The starting design was a 94-residue minibinder that laid a set of β-strands against a bacterial cold shock protein.

Target sequence: MANGTVKWFNATKGYGFIAPEDGGADVFVHIRQVEQSGMSELQDNQKVSYEVETGRNGKSQATNIQAA

Starting binder sequence: GILVKARGMTIEPRATYNREKDTLDVRVEVDGLVLQEVAFDLEGNWFQGKLIKGDDVYTVSIFVELKSETIIEASFRVERGDKAVDITIRVLYQ

The two are predicted to dock like this:
């Protein structure tokens, strides 16, 4: 479980990025993961906790996203 | 391709379907800076990169997704400081 701040999220286009608290690379978030976490969207500058899942293409994304 | 002038930036995104590789090949030019061509598979792939011109740092975010059986959608966000431009291109891929 990692902590971060939503850098921006565009619900119309269905994606955004989270800035990790530890200062690492921004973490991609897809609206499907936001919906699977029980939310309809994320707000810019919202503080969140999340898990990182690495896909088959080696690209990571945020999963299990919760308001912190 | 299209040319977008907004928020003090000039942006030329370009997306071409590569039938041989089954990829969307994407190139972006921002204020005279060229992001190298990036190839996207069509299963909801993304890219983020930075371009630097003097003291300006641009962040380019790209998301590519099949919208339908024949339409690929490429979404671009280009940021400089507190300014951002969002652009969407739809590409016929068959």
């Amino acid at each position: 479980m990692a902590n971060g701040t939503v850098k921006w999220f565009n619900a119309t286009k269905g994606y955004g990025f989270i800035a990790p608290e530890d200062g690492g690379a921004d973490v991609f978030v897809h609206i499907r993961q936001v919906e699977q976490s029980g939310m309809s969207e994320l707000q810019d500058n919202q503080k969140v906790s999340y898990e990182v899942e690495t896909g088959r293409n080696g690209k990571s994304q945020a999963t299990n996203i919760q308001a912190a | 391709g299209i040319l977008v002038k907004a928020r003090g930036m000039t942006i030329e995104p370009r997306a071409t379907y590569n039938r041989e590789k089954d990829t969307l090949d994407v190139r972006v030019e921002v204020d005279g800076l060229v992001l190298q061509e990036v190839a996207f598979d069509l299963e909801g792939n993304w890219f983020q990169g930075k371009l630097i011109k003097g003291d300006d740092v641009y962040t380019v975010s790209i998301f590519v997704e099949l919208k339908s059986e024949t339409i690929i959608e490429a979404s671009f966000r280009v940021e400089r400081g507190d300014k951002a431009v969002d652009i969407t291109i739809r590409v016929l891929y068959q």

All structures here were computed rather than measured, and every effect on binding was a call based on how a prediction model judged the interface.

The binder covered a patch of exposed aromatic side chains on the target. From the binder's fifth strand, Trp46 and Gln48 met target Phe17, with Trp46 also reaching Phe28 and Lys59, while Asn45 hydrogen-bonded to target Asn57. Binder Phe63 and Glu65 lay by target His30, and binder Ser61 and Arg77 rested against target Trp8. Binder Ser75, Ile87 and Thr88 gathered around Lys13, in a target loop.

The first design carried Trp46Leu. The binder's tryptophan had lain against target Phe17, Phe28 and Lys59, its backbone hydrogen-bonded to that lysine. Predicted binding was much weaker. The complex could no longer be placed with confidence, so no new contacts could be read. A small, branched side chain probably could not replace a broad ring on this aromatic surface.

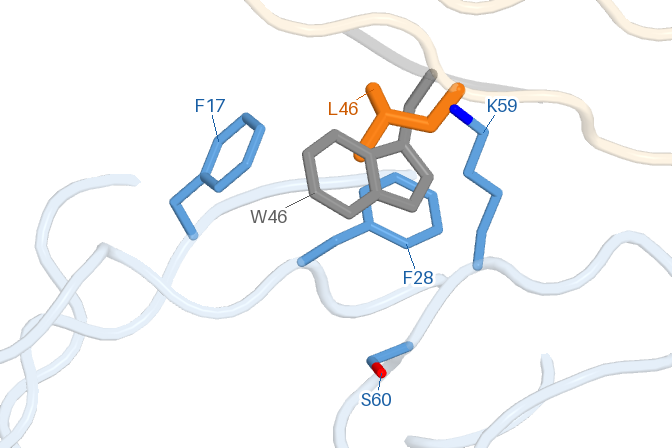
Trp46Leu near target Phe17, Phe28, Lys59 and Ser60, with the old side chain in gray, the new one in orange and target residues in blue. These views use one predicted model apiece and draw its polar contacts as dashes; a bond that most other predictions lack is treated as absent in the text.

Trp46Phe put a single ring in place of the same tryptophan, against target Phe17, Phe28 and Lys59. It was predicted to impair binding. Phenylalanine kept those partners and the backbone hydrogen bond, although binder Ile87 lost its backbone bond to target Lys13. The order of tryptophan, phenylalanine and leucine suggested that both aromatic character and ring area counted here.

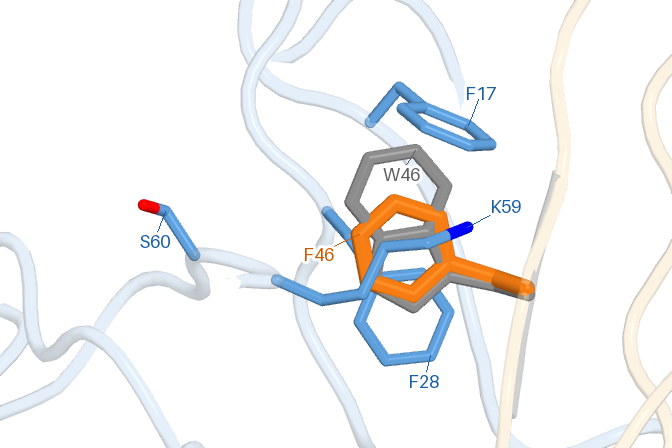
Trp46Phe with target Phe17, Phe28, Lys59 and Ser60.

Lys21Asn altered a binder loop residue that had no lasting contact with the target. Predicted binding was essentially unchanged, and the starting design remained the current lead. Asparagine made no contact either. The bond from binder Ile87 to target Lys13 vanished again, so its loss probably did not explain the Trp46Phe result.

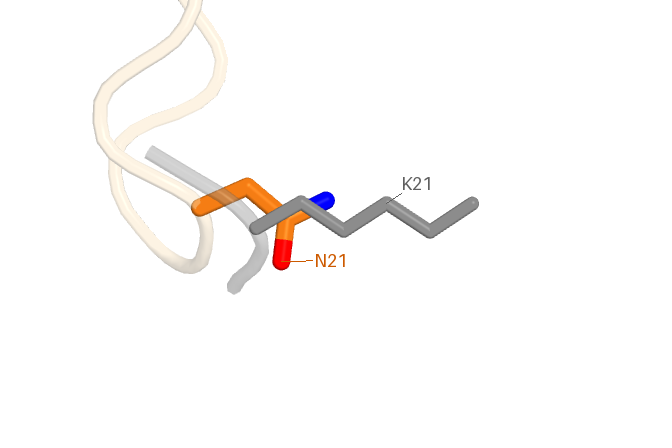
Lys21Asn, with no target residue near enough to draw.

In the binder's sixth strand, Glu65Tyr replaced a glutamate that hydrogen-bonded to target His30. Binding was predicted to stay about the same. The tyrosine found no steady partner, the Ile87 bond dropped out, and binder Asn45 gained a hydrogen bond to target Lys59. The link to His30 appeared dispensable, or else was offset by that gain.

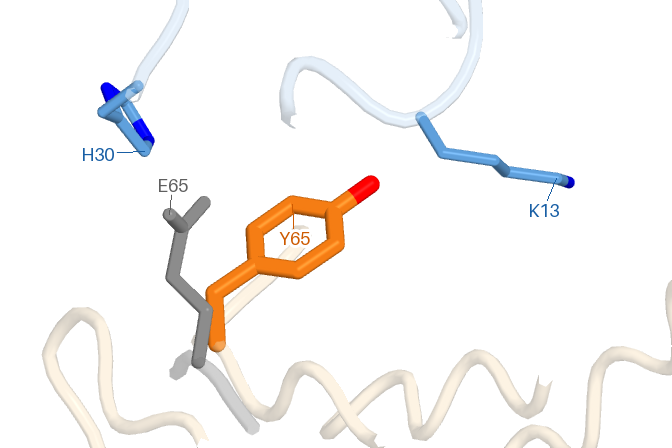
Glu65Tyr beside target Lys13 and His30.

Asn45Asp changed the fifth-strand residue that hydrogen-bonded to target Asn57. Predicted binding was stronger, and this design became the current lead. Aspartate kept the bond and added a salt bridge with target Lys59. Nearby, target Arg56 gained a salt bridge with binder Asp41 and a backbone hydrogen bond with binder Gly44. A negative charge on a side chain of nearly the same shape likely suited this basic stretch of the target.

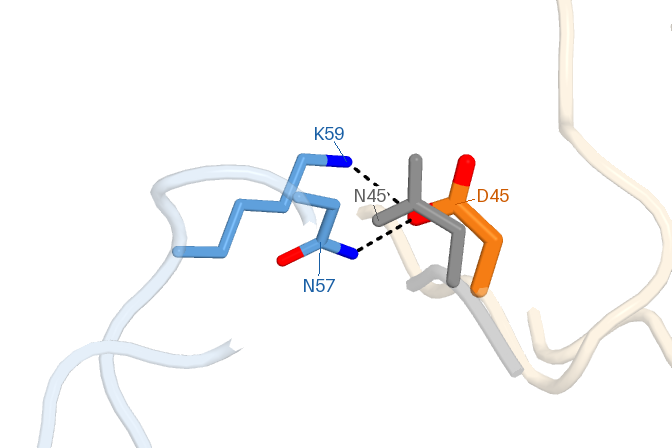
Asn45Asp with target Asn57 and Lys59.

The next design, Asp41Tyr, replaced the binder loop aspartate that now paired with target Arg56. The replacement was predicted to impair binding and was dropped. Tyrosine made no stable contact, and the backbone bond from Gly44 to Arg56 went as well. Without the charge, this part of the binder seemed to lose its hold on the arginine.

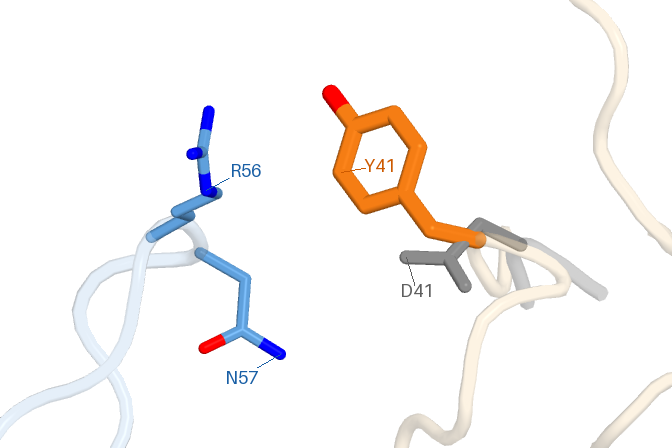
Asp41Tyr near target Arg56 and Asn57.

Gly44Met added a side chain in the fifth strand, where the binder had touched target Arg56 through its backbone alone. This was predicted to improve binding, and the current lead now carried Gly44Met + Asn45Asp. Methionine settled against target His30, while binder Trp46 gained target Gln61 and binder Gln48 gained target Asp26. The Arg56 links from positions 41 and 44 lapsed, as did the contact of Trp46 with Phe17. The new packing from a flexible, nonpolar side chain apparently outweighed those losses.

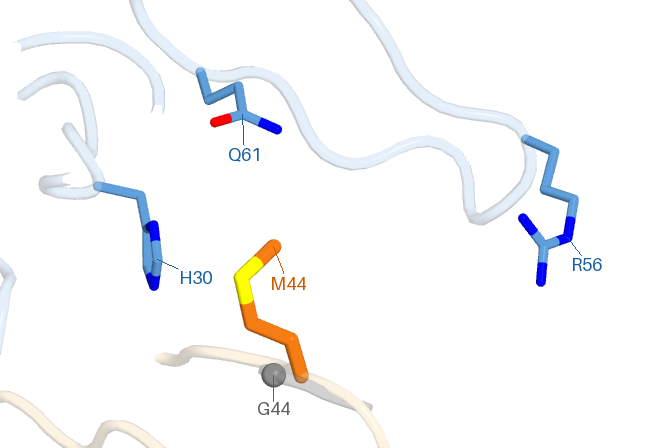
Gly44Met with target His30, Arg56 and Gln61.

Leu35Tyr changed a fourth-strand binder residue with no persistent target contact. Predicted binding grew stronger, so the replacement joined the current lead. The tyrosine also stayed clear of the target, but target Asn57 now packed against binder Trp46 and was again hydrogen-bonded to binder Asp45. An indirect effect on the fifth strand was possible, though the contacts did not reveal a mechanism.

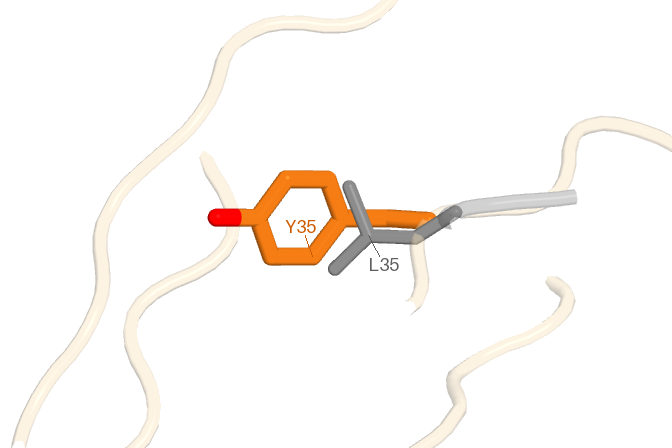
Leu35Tyr, with no target residue close enough to show.

With Gly49Lys, a long, charged side chain went into a fifth-strand position that had not engaged the target. There was little change in predicted binding, and the current lead stood. The lysine formed no lasting contact, presumably because it pointed away from the interface.

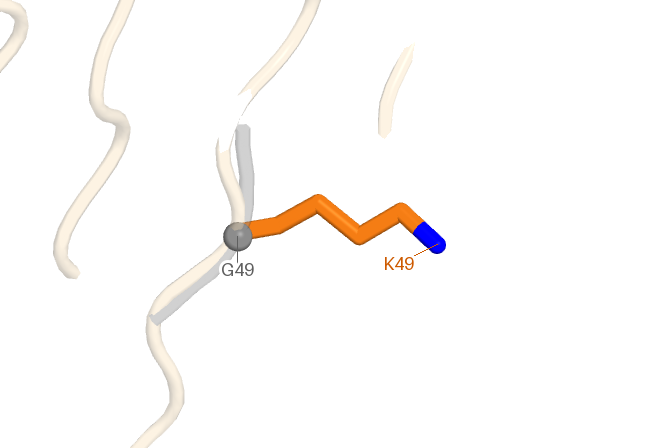
Gly49Lys, with no target residue within drawing range.

Asp45Glu lengthened the binder side chain that hydrogen-bonded to target Asn57 and paired with target Lys59. Predicted binding was weaker, and aspartate stayed. Glutamate preserved the salt bridge but lost the hydrogen bond, and binder Trp46 came away from Asn57. Charge alone thus seemed insufficient: asparagine had offered the right length and glutamate the right charge, while aspartate supplied both.

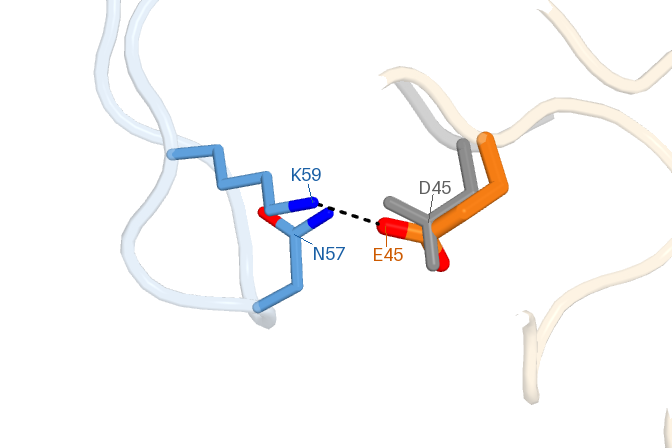
Asp45Glu beside target Asn57 and Lys59.

Asn18Asp introduced a negative charge in the binder's second strand, at a residue without a steady target partner. Predicted binding held about level, and the replacement was not kept. The aspartate had no partner either. Unlike the same substitution at position 45, it seemed to have no target charge within reach.

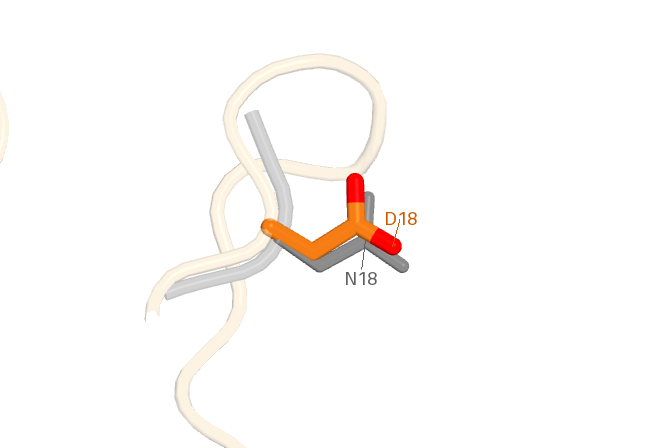
Asn18Asp, with no target residue nearby to draw.

In the seventh strand, Arg77Leu replaced the binder arginine lying against target Trp8. It was predicted to impair binding severely. Leucine still touched Trp8, and binder Asp86 gained a hydrogen bond to target Asn10, but binder Glu79 lost its hydrogen bond to Trp8 and Gln48 left target Asp26. Arginine's flat, positive end can stack on an aromatic ring in a cation–π interaction, which nonpolar contact probably could not replace.

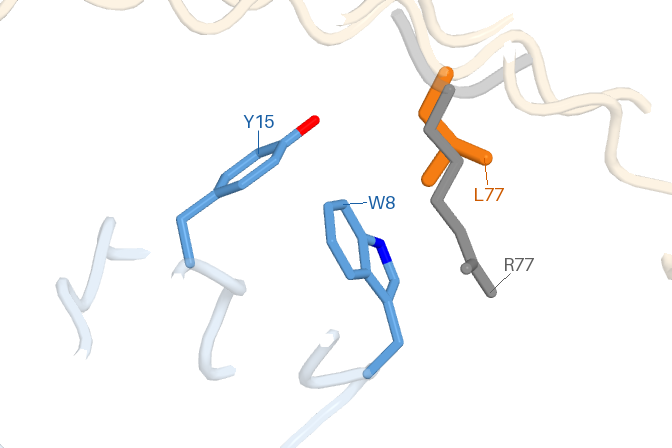
Arg77Leu with target Trp8 and Tyr15.

Phe63Leu removed a sixth-strand binder ring that sat among target Tyr15, Phe28 and His30. Predicted binding was comparable, and the current lead kept phenylalanine. Leucine reached the same residues. Binder Ser61 and Ser75 gained backbone hydrogen bonds with Tyr15, binder Glu65 formed a salt bridge with target Arg32, and Gln48 lost Asp26. With these adjustments, a nonpolar side chain seemed adequate here even without a ring.

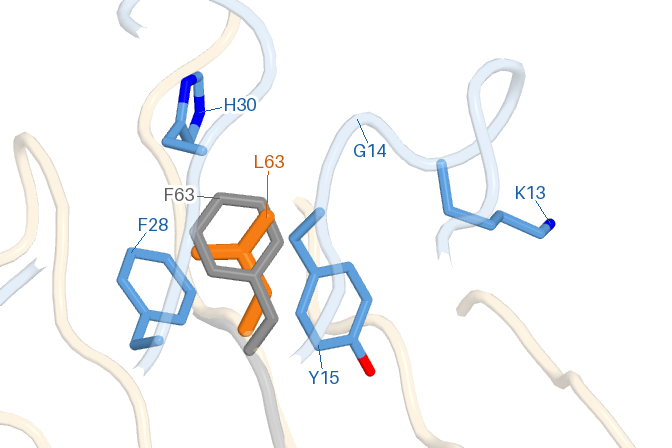
Phe63Leu among target Lys13, Gly14, Tyr15, Phe28 and His30.

Gln48Arg placed a positive charge where the binder's glutamine rested on target Phe17 and Asp26. Binding was predicted to be much as before, and the replacement was set aside. Arginine kept both contacts and formed a salt bridge with Asp26, but it also approached the positive target Lys7, while binder Ser61 lost its contact with Phe17. Attraction and repulsion may have roughly cancelled.

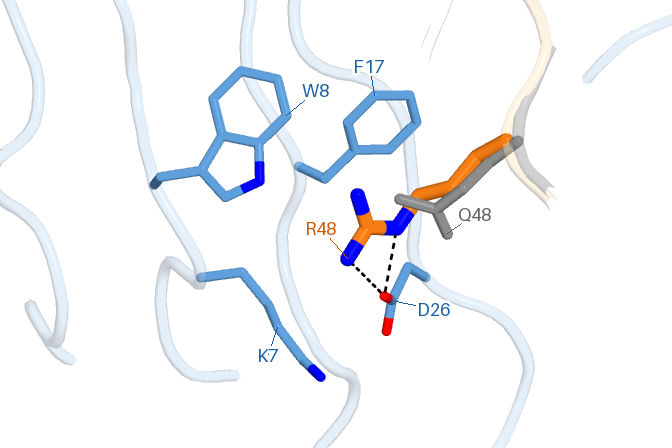
Gln48Arg with target Lys7, Trp8, Phe17 and Asp26.

Glu79Ala shortened the seventh-strand binder residue that hydrogen-bonded to target Trp8. Predicted binding scarcely moved, and the current lead was unchanged. Alanine no longer reached the target. The bond therefore seemed to contribute little, making its loss an unlikely explanation for the Arg77Leu result.

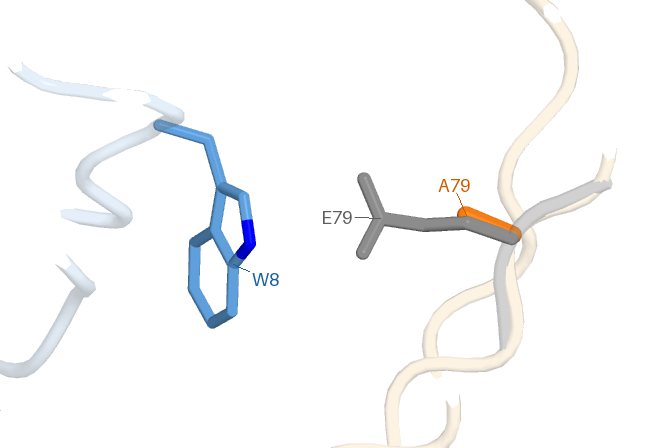
Glu79Ala next to target Trp8.

Arg77Glu reversed the charge of the binder residue resting on target Trp8. Predicted binding was far weaker. Glutamate still lay against the ring, and binder Asp86 gained a hydrogen bond to target Asn10 and a salt bridge and packing with target Lys13, without making up the deficit. Neutral and negative replacements had now both retained contact and fared poorly, which supported a role for arginine's positive, planar group.

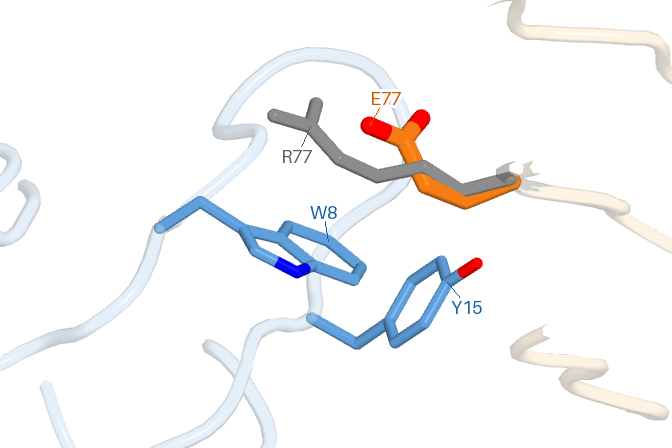
Arg77Glu with target Trp8 and Tyr15.

Glu73Thr changed a seventh-strand binder residue that only grazed target Lys13. No appreciable shift in binding was predicted, and the current lead stayed. Threonine made no steady contact. The glutamate had probably been too loosely engaged with the lysine for its charge to matter.

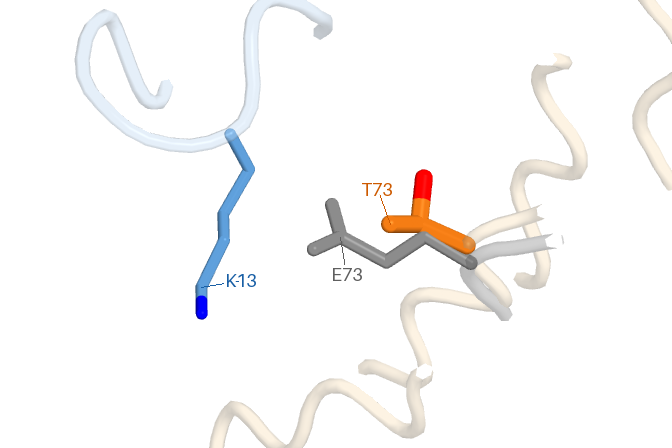
Glu73Thr near target Lys13.

In the binder's eighth strand, Asp86Tyr replaced an aspartate that just brushed target Asn10. The replacement was predicted to impair binding and was not adopted. Tyrosine packed against Asn10 and Lys13, but the contacts of binder Gln48 with Asp26, Ser61 with Phe17 and Glu79 with Trp8 were lost. Extra bulk at this edge may have nudged the binder away from the aromatic patch.

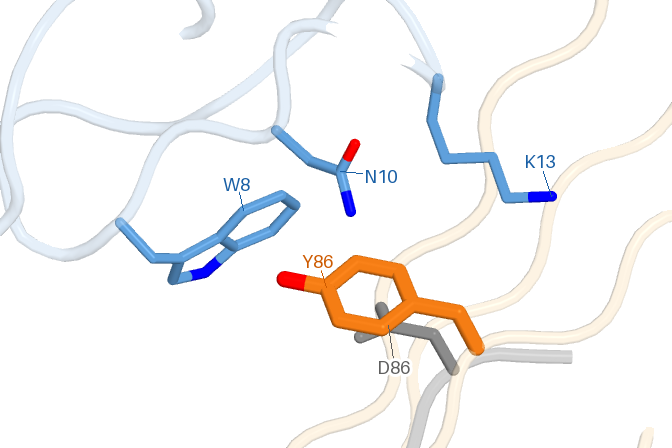
Asp86Tyr with target Trp8, Asn10 and Lys13.

The best design overall carried Leu35Tyr + Gly44Met + Asn45Asp. Its predicted binding was much stronger than that of the starting design, and its interface was modelled with confidence. In that model, the salt bridge from binder Asp41 to target Arg56 was present again, with binder Glu43 also against the arginine.

Final binder sequence: GILVKARGMTIEPRATYNREKDTLDVRVEVDGLVYQEVAFDLEMDWFQGKLIKGDDVYTVSIFVELKSETIIEASFRVERGDKAVDITIRVLYQ

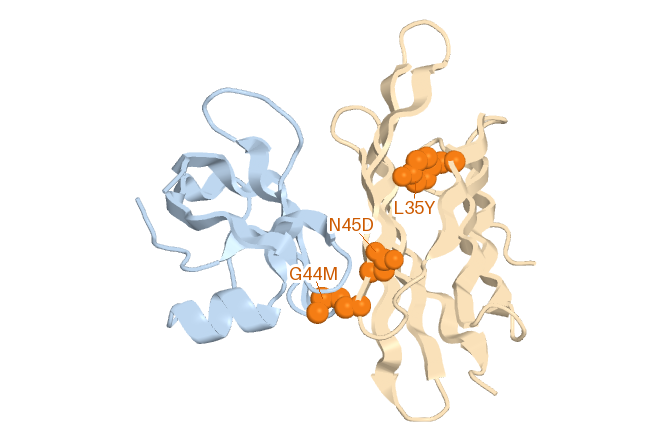
The whole final complex, with the target in pale blue, the binder in pale orange and side chains that differ from the start as orange spheres.

Taken together, the predictions favored a binder that met the target's aromatic face with tryptophan at position 46, against Phe28 and Lys59, and arginine at 77, against Trp8. Toward the target's basic stretch they favored short acidic side chains: aspartate at 45 for Asn57 and Lys59, and aspartate at 41 for Arg56. Methionine at 44 was preferred to glycine beside target His30, and tyrosine at 35 was preferred to leucine without any direct contact. Binder position 63 accepted either phenylalanine or leucine, and the replacements tried at 18, 21, 48, 49, 65, 73 and 79 made little difference. The predictions argued against shrinking the side chain at 46, exchanging the arginine at 77 for a nonpolar or acidic residue, lengthening the acid at 45, and putting a bulky tyrosine in place of the aspartate at 41 or 86.